The binder covered a patch on the DUF1893 domain-containing protein from Eubacteriales where a helix ends, turns through a short loop and runs into a strand. The helix and strand offered mostly nonpolar side chains, while the turn offered backbone groups for hydrogen bonding.

Target sequence: MNNDIVTASQYLKDKGYTCVFCREDTMYSSTERGVKPLLDFIENGPNLRGFSAADKIVGKAAALLYVLLGVKEVYAPVMSETALYTLAHNGILPLCDCSVKSIRNRSGTGACPMEETVVDIDEPRQAVIAIQNKLNILKERRDEP

Starting minibinder, 63 residues: QSEEERMEKIFKKYPMLKKAFEILIKMGKESGGYSPERKERLANSFESFGVPKEKILNILNKL

Structure prediction before any mutation:
Amino acid sequence: MNNDIVTASQYLKDKGYTCVFCREDTMYSSTERGVKPLLDFIENGPNLRGFSAADKIVGKAAALLYVLLGVKEVYAPVMSETALYTLAHNGILPLCDCSVKSIRNRSGTGACPMEETVVDIDEPRQAVIAIQNKLNILKERRDEP
Amino acid sequence: QSEEERMEKIFKKYPMLKKAFEILIKMGKESGGYSPERKERLANSFESFGVPKEKILNILNKL
């Protein structure tokens, strides 16, 4: 079926998922925010090589993680230009409704911490290490009394 | 009827696919092309939307 990306996109829109992966009759999904579900799939998830992916929003950090997951294509309503370039450079078809120069919050004050973390990283495994370290730092600050 | 006309018809139907194609061409020119494995994967993805596989491969091979 050539409609895996259509299926993934529909589930993304209909069910409150933050990311959806489809290949033929197989689907995986997550409702967790940010890049954490992608890291979880990389470390402990099923093999997603060749899957079609849909995501709520894709910046460079997520794009580098999708490269490691080995998906064949990624759709999101919004992608950053650096995400489009990252996916395309790695042979992954980047599909979006709207592209933006940077992923911004509603106030427009800047990029999210993950985007800053990977700004100068193009190698996906280096990105995983940097992202994991950043998340651990942010979690330790929140969790420590 | 031609592969070019079919590709143009599909790009009109799927503007996001046209945007993706333009990005892929730009990046390929800047990086000196794509590996054979990456070209095959990309061509298969375009074929799943109805774009002739050989048309995409020919374009990617000329980067």
């Amino acid at each position: 079926m050539n409609n895996d990306i259509v299926t993934a996109s529909q589930y993304l829109k209909d069910k409150g998922y933050t990311c959806v992966f489809c290949r033929e009759d197989t689907m995986y999904s997550s409702t967790e925010r940010g890049v954490k579900p992608l890291l979880d799939f990389i470390e402990n998830g099923p093999n997603l090589r060749g899957f079609s992916a849909a995501d709520k929003i894709v910046g460079k950090a997520a794009a580098l993680l999708y490269v490691l997951l080995g998906v064949k294509e990624v759709y999101a309503p919004v992608m950053s230009e650096t995400a489009l370039y990252t996916l395309a450079h790695n042979g992954i078809l980047p599909l979006c409704d709207c592209s933006v120069k940077s992923i911004r919050n509603r106030s427009g004050t800047g990029a999210c911490p993950m985007e800053e973390t990977v700004v100068d990283i193009d190698e996906p495994r280096q990105a995983v290490i940097a992202i994991q370290n950043k998340l651990n730092i942010l979690k330790e600050r929140r969790d420590e009394p | 009827q031609s592969e070019e006309e079919r590709m143009e018809k599909i790009f009109k139907k799927y503007p996001m696919l046209k945007k993706a194609f333009e990005i892929l061409i730009k990046m390929g020119k800047e990086s000196g092309g794509y590996s054979p494995e990456r070209k095959e994967r990309l061509a298969n993805s375009f074929e799943s939307f109805g774009v002739p596989k050989e048309k995409i491969l020919n374009i990617l091979n000329k980067l």

The binder's second helix lay across target Leu84, Tyr85, Ala88 and Leu93 to Leu95, and its third helix covered the target's turn at Asn90 and Gly91. All structures and binding outcomes described here were computed, and none was measured. Each variant was made by swapping binder residues in the best design so far.

## Variant 1: position 17

Arginine went in place of Leu17, which rested against target Leu93. The variant ranked far worse, and the binder could not be placed reliably. A charged group was probably a poor partner for this nonpolar stretch of strand.

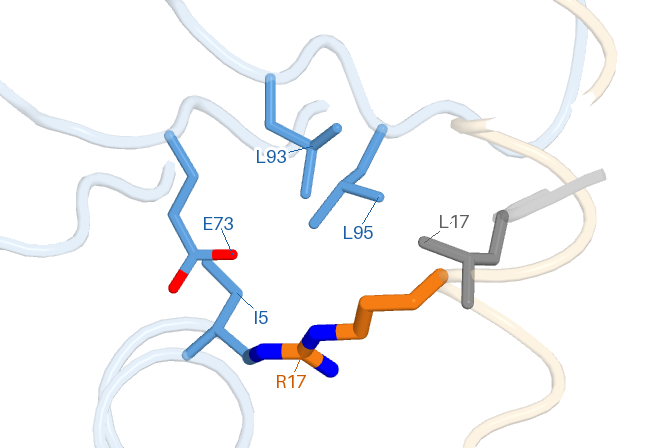
Arginine (orange) in place of Leu17 (gray), with target Ile5, Glu73, Leu93 and Leu95 in blue. Throughout, dashed lines are the polar contacts of just the one model drawn; some don't hold up in repeat predictions, and the text doesn't count them.

## Variant 2: position 20

Leucine was tried in place of Ala20, which sat against target Leu93 and Pro94. The modelled interaction became much weaker. The leucine only grazed target Ala88 and Pro94, the binder shifted, and its Met16, Leu17 and Ile23 lost contacts, suggesting too little room for a larger side chain.

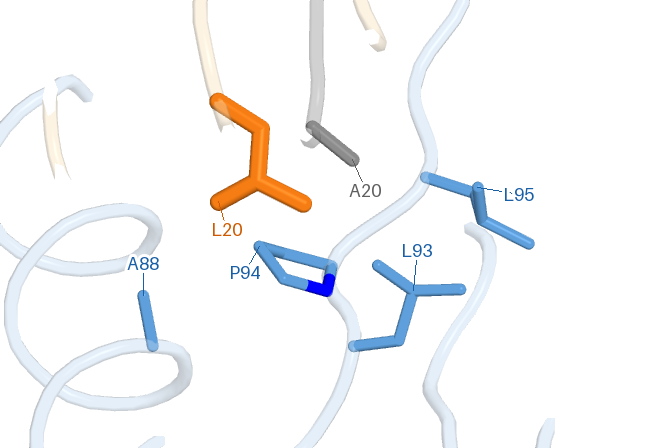
Leucine in place of Ala20, beside target Ala88, Leu93, Pro94 and Leu95.

## Variant 3: positions 16 and 49

This variant had leucine in place of Met16, which touched target Tyr75 and Leu95, and tyrosine in place of Phe49, which also touched Leu95. It ranked better, and both swaps were carried forward. Leu16 met target Tyr75 and Cys96, while Tyr49 lay against target Asn2 and hydrogen-bonded to Glu73. The added hydroxyl plausibly suited that carboxylate, but neither swap was tested alone.

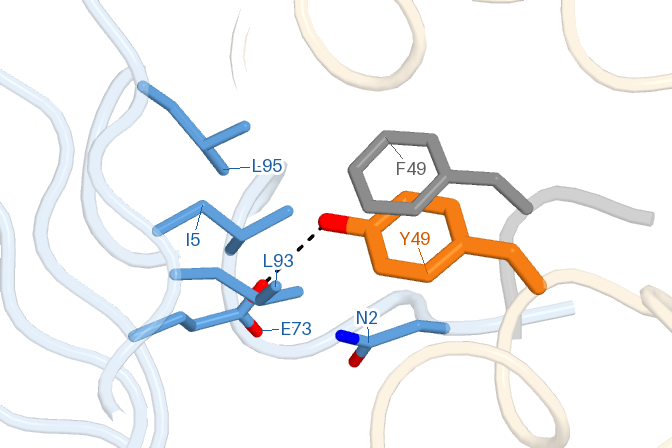
Tyrosine in place of Phe49, with target Asn2, Ile5, Glu73, Leu93 and Leu95.

## Variant 4: positions 12 and 48

Glutamate went in place of both Lys12, which had no lasting target contact, and Ser48, whose backbone hydrogen-bonded to that of target Asn2. The ranking hardly moved, and neither swap was kept. Glu12 found no steady partner, while Glu48 hydrogen-bonded to target Asn2 and formed a salt bridge with Lys72.

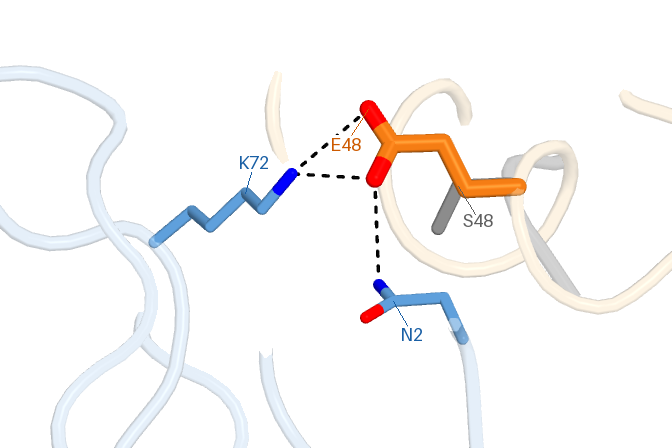
Glutamate in place of Ser48, near target Asn2 and Lys72.

## Variant 5: position 48

Glutamate in place of Ser48, the backbone partner of target Asn2, was then tried alone. It too ranked about the same and was set aside. The salt bridge to target Lys72 formed again, perhaps repaying only the cost of drawing both charges away from water.

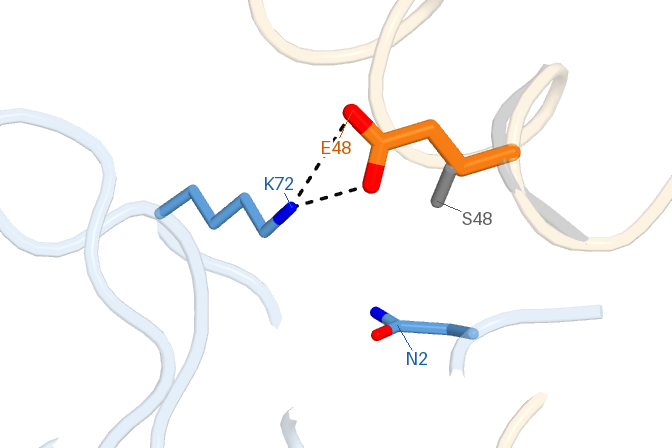
Glutamate alone in place of Ser48, with target Asn2 and Lys72.

## Variant 6: position 24

Lysine was put in place of Leu24, which leaned on target Ala88. The swap was expected to hurt badly. No dependable binding arrangement emerged, probably because a charge had entered a nonpolar part of the interface.

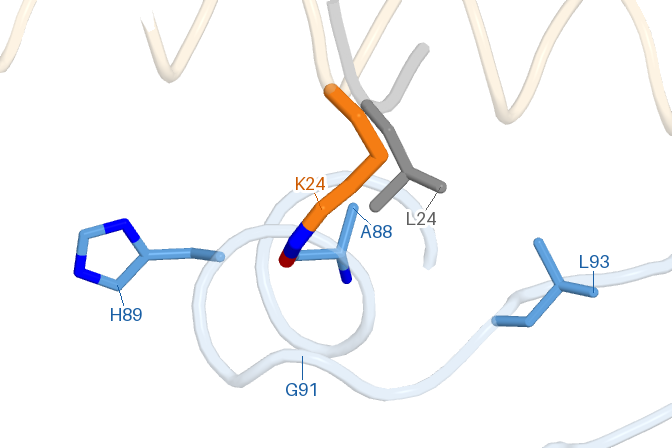
Lysine in place of Leu24, among target Ala88, His89, Gly91 and Leu93.

## Variant 7: position 38

Glutamate went in place of Arg38, which touched target Asn90 and Gly91 and hydrogen-bonded to Asn90 and the backbone of His89. The modelled interaction grew stronger, and this became the best design so far. Glu38 nestled against target His89, Asn90 and Gly91 without those bonds. Elsewhere, binder Lys19 bonded to the backbone of target Asp97, and binder Leu24 and Met27 reached target Pro94 and Leu84, respectively. A negative charge may have suited the neighbourhood of His89, although no salt bridge appeared.

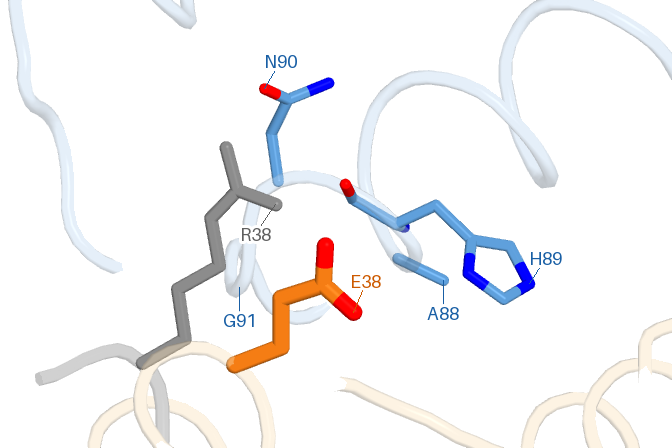
Glutamate in place of Arg38, beside target Ala88, His89, Asn90 and Gly91.

## Variant 8: position 38

Next came glutamine in place of Glu38, which lay along target His89, Asn90 and Gly91. This variant ranked far worse. Gln38 made only a hydrogen bond to the backbone of target Asn90, and the recent contacts of binder Lys19 and Met27 disappeared. Since the two side chains are similar in size, the charge probably mattered.

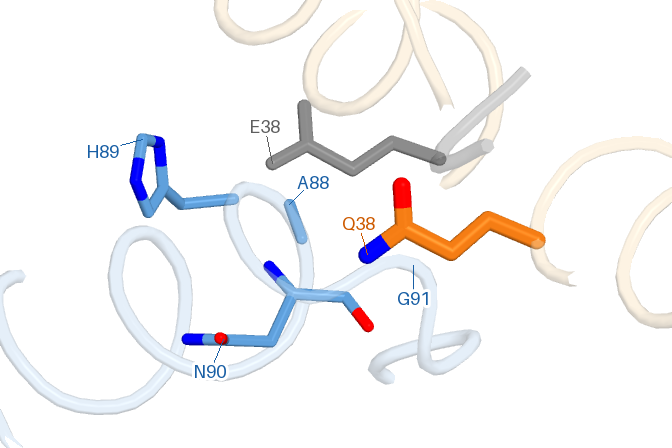
Glutamine in place of Glu38, beside target Ala88, His89, Asn90 and Gly91.

## Variant 9: position 24

Lysine was again tried in place of Leu24, which now touched target Pro94 as well as Ala88. The ranking fell steeply. Once more the binder found no reliable placement, consistent with a site unable to bury a charge.

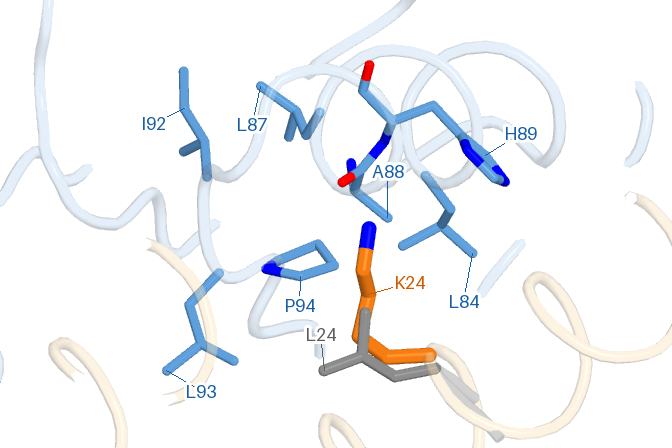
Lysine in place of Leu24, overlaid on the earlier design's pose, with target residues including Leu84, Ala88 and Pro94.

## Variant 10: position 23

Proline went in place of Ile23, a contact for target Leu84. The modelled interaction weakened sharply, and Pro23 kept no steady hold on the target. Proline lacks the backbone hydrogen that a helix uses, so it may also have distorted the binder's second helix.

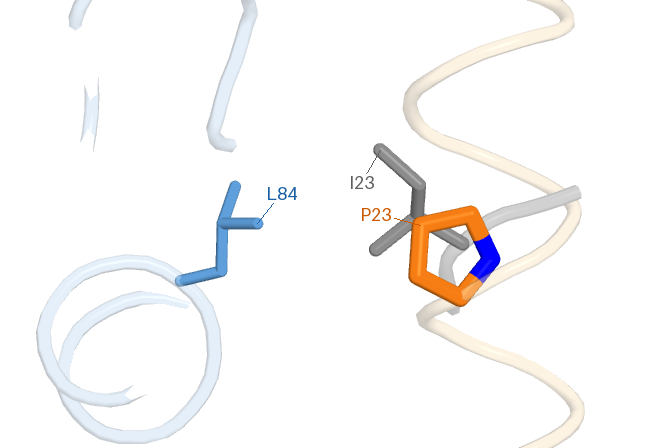
Proline in place of Ile23, next to target Leu84.

## Variant 11: positions 14 and 34

Histidine in place of Tyr14, which grazed target Asn3, was paired with phenylalanine in place of Tyr34, which covered target Ala88 and His89. The pair ranked worse. His14 brushed target Met1, and Phe34 kept the tyrosine's partners, while contacts along the binder's second helix were rearranged. The contacts did not reveal which swap was responsible.

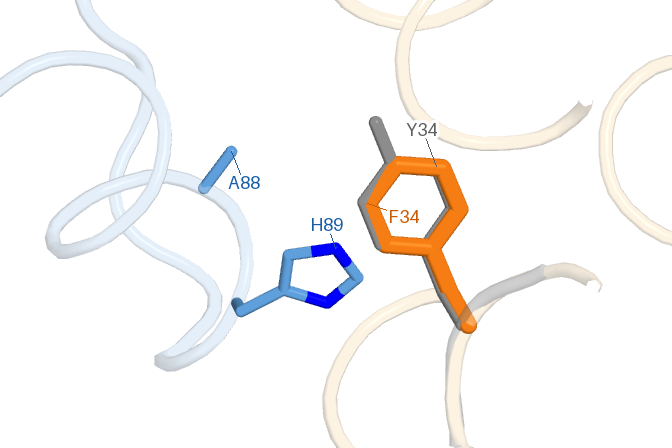
Phenylalanine in place of Tyr34, with target Ala88 and His89.

## Variant 12: positions 14 and 16

Phenylalanine went in place of Tyr14, loosely touching target Asn3, and tyrosine in place of Leu16, which met target Tyr75. Together they were expected to hurt. Phe14 settled on target Met1, and Tyr16 touched target Leu95 instead of Tyr75. The bulkier ring may have fitted poorly at position 16, though its effect was not isolated.

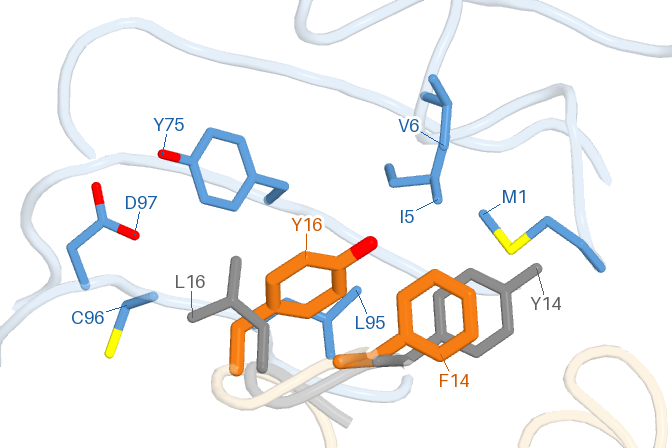
Tyrosine in place of Leu16 and phenylalanine in place of Tyr14, with target residues including Met1, Tyr75 and Leu95.

## Variant 13: positions 23 and 24

This variant carried valine in place of Ile23, which touched target Leu84, and methionine in place of Leu24, which touched target Ala88 and Pro94. It ranked far worse. Val23 reached target Leu84 and Tyr85, but Met24 only skimmed Ala88 on the target. Both swaps were nonpolar, so shape apparently counted too.

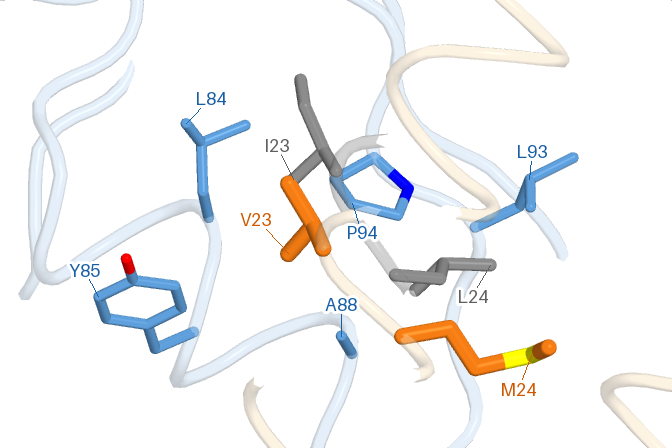
Valine in place of Ile23 and methionine in place of Leu24, with target Leu84, Tyr85, Ala88, Leu93 and Pro94.

## Variant 14: positions 20 and 23

Phenylalanine went in place of Ala20, by now in faint contact with target Leu93 to Leu95, and asparagine in place of Ile23, the partner of target Leu84. The modelled interaction was much weaker. Phe20 pressed on target Ala88, Leu93 and Pro94, and Asn23 added a hydrogen bond to target Ser99, but the binder shifted and its Leu24 lost both partners. As with leucine earlier, bulk at position 20 may have displaced the helix.

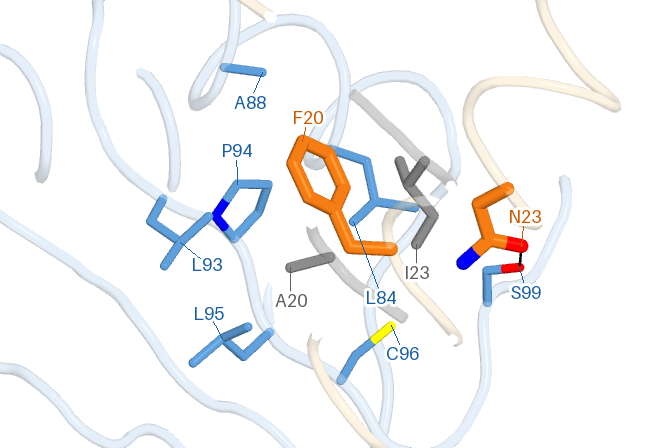
Phenylalanine in place of Ala20 and asparagine in place of Ile23, with target residues including Leu84, Ala88, Pro94 and Ser99.

## Variant 15: positions 23 and 41

Leucine in place of Ile23, against target Leu84, came with asparagine in place of Arg41, which touched target Gly91 and hydrogen-bonded to the backbones of Val71 and Asn90. The ranking was essentially unchanged, and the swaps were not kept. Leu23 still met target Leu84, and Asn41 touched target Gly91 without the backbone bonds, suggesting that these were dispensable.

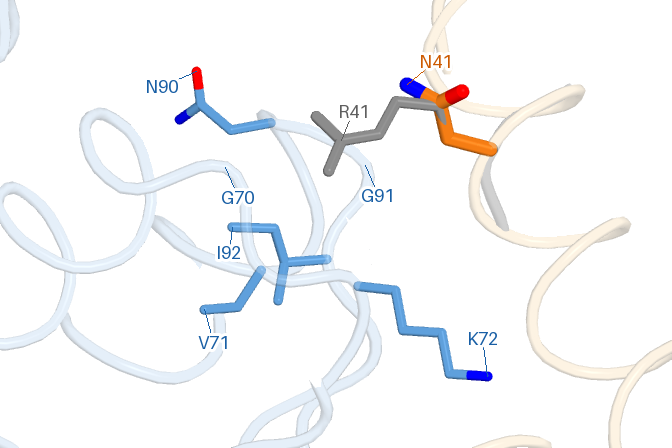
Asparagine in place of Arg41, with target residues including Val71, Asn90 and Gly91.

## Variant 16: position 14

Leucine was tried in place of Tyr14, which just reached target Asn3. It ranked about level and was not adopted. Leu14 rested on target Met1, so this loop position seemed not to need an aromatic ring.

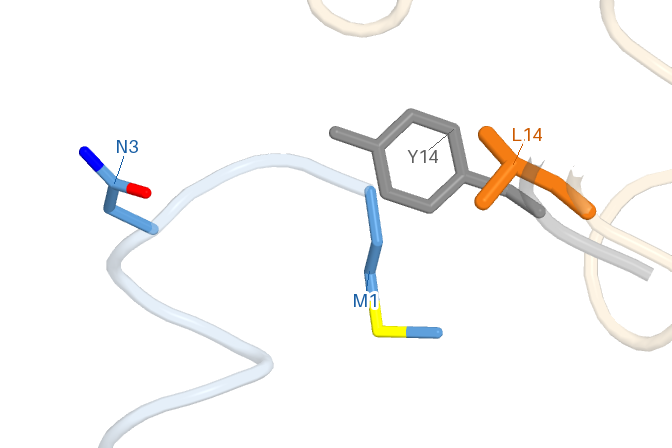
Leucine in place of Tyr14, near target Met1 and Asn3.

## Variant 17: position 41

Lysine went in place of Arg41, which lay on target Gly91 and bonded to the backbones of Val71 and Asn90. The modelled interaction stayed about as strong, and arginine was retained. Lys41 kept only the contact with target Gly91, again implying little net gain from the hydrogen bonds.

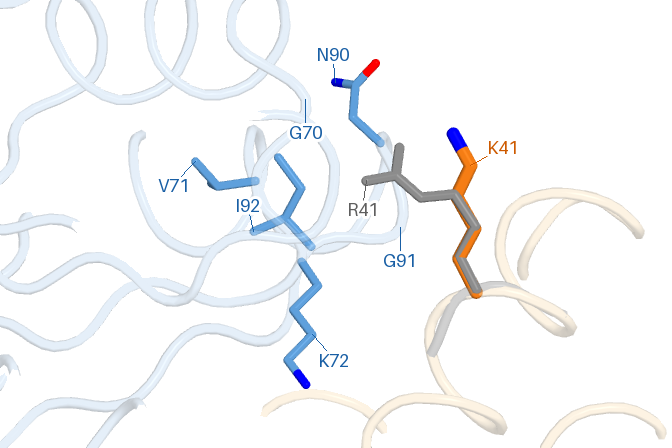
Lysine in place of Arg41, with target residues including Val71, Asn90 and Gly91.

## Variant 18: positions 16 and 38

Asparagine in place of Leu16, which touched target Tyr75, was combined with leucine in place of Glu38, which lined target His89 to Gly91. The combination ranked far worse. Asn16 moved to target Leu95, and Leu38 scarcely reached target Asn90 and Gly91. Losing the carboxylate may have hurt, as with glutamine, but the swap at position 16 could also have contributed.

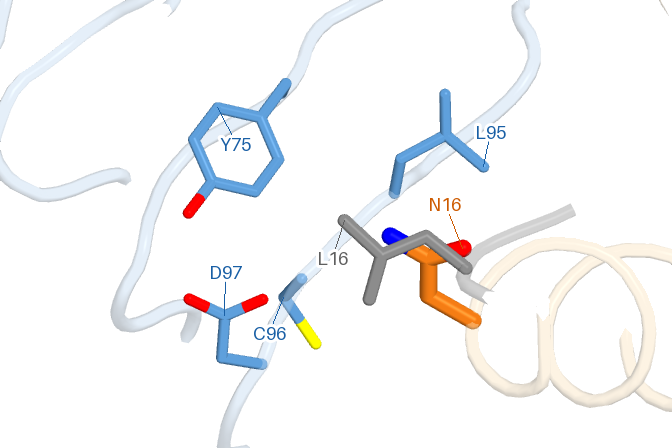
Asparagine in place of Leu16, with target Tyr75, Leu95, Cys96 and Asp97.

## Variant 19: position 42

Glutamate went in place of Leu42, which covered target Gly91. This swap was expected to hurt greatly. Glu42 touched target Gly91 and Ile92 and hydrogen-bonded to the backbones of Ile92 and Leu93, but those bonds probably could not pay for burying a charge.

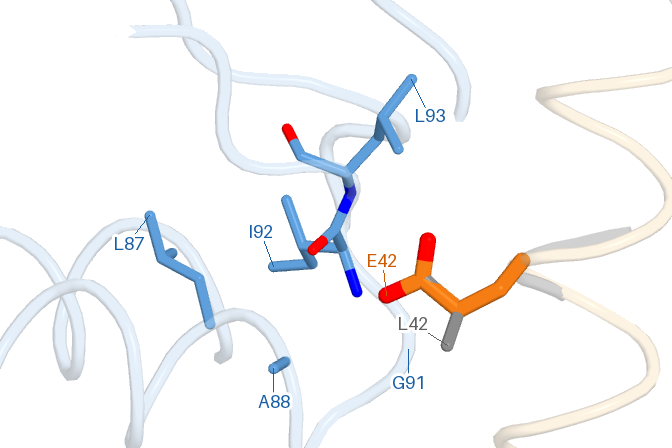
Glutamate in place of Leu42, among target Leu87, Ala88, Gly91, Ile92 and Leu93.

## The design and its interface

The best design overall was variant 7, with leucine in place of Met16, glutamate in place of Arg38 and tyrosine in place of Phe49. It ranked far better than the start, and its interface was predicted with confidence.

Final sequence: QSEEERMEKIFKKYPLLKKAFEILIKMGKESGGYSPEEKERLANSFESYGVPKEKILNILNKL

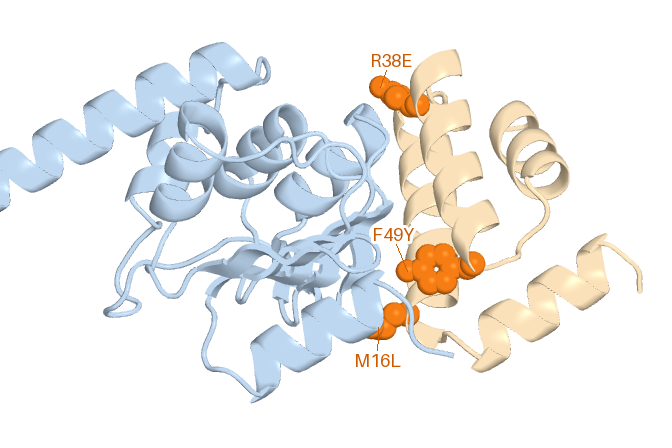
The whole final complex, with the target pale blue, the binder pale orange and the side chains that differ from the start as orange spheres.

The predictions favored a closely fitted nonpolar centre on the binder: leucine at 17, a small residue at 20, isoleucine or leucine at 23 against target Leu84, leucine at 24 against target Ala88 and Pro94, and leucine at 42 over target Gly91. Binder Met27, Tyr34 and Phe46 extended this surface over target Tyr85, His89 and Leu93, respectively. Around it, the predictions favored glutamate at 38 beside the target's turn and, as a pair, leucine at 16 on target Tyr75 and tyrosine at 49 bonded to target Glu73.

Binder positions 14, 41 and 48 tolerated some change, and an added salt bridge brought no predicted gain. The swaps to avoid, on these predictions, were charges at 17, 24 or 42, bulk at 20, proline at 23 and loss of the carboxylate at 38.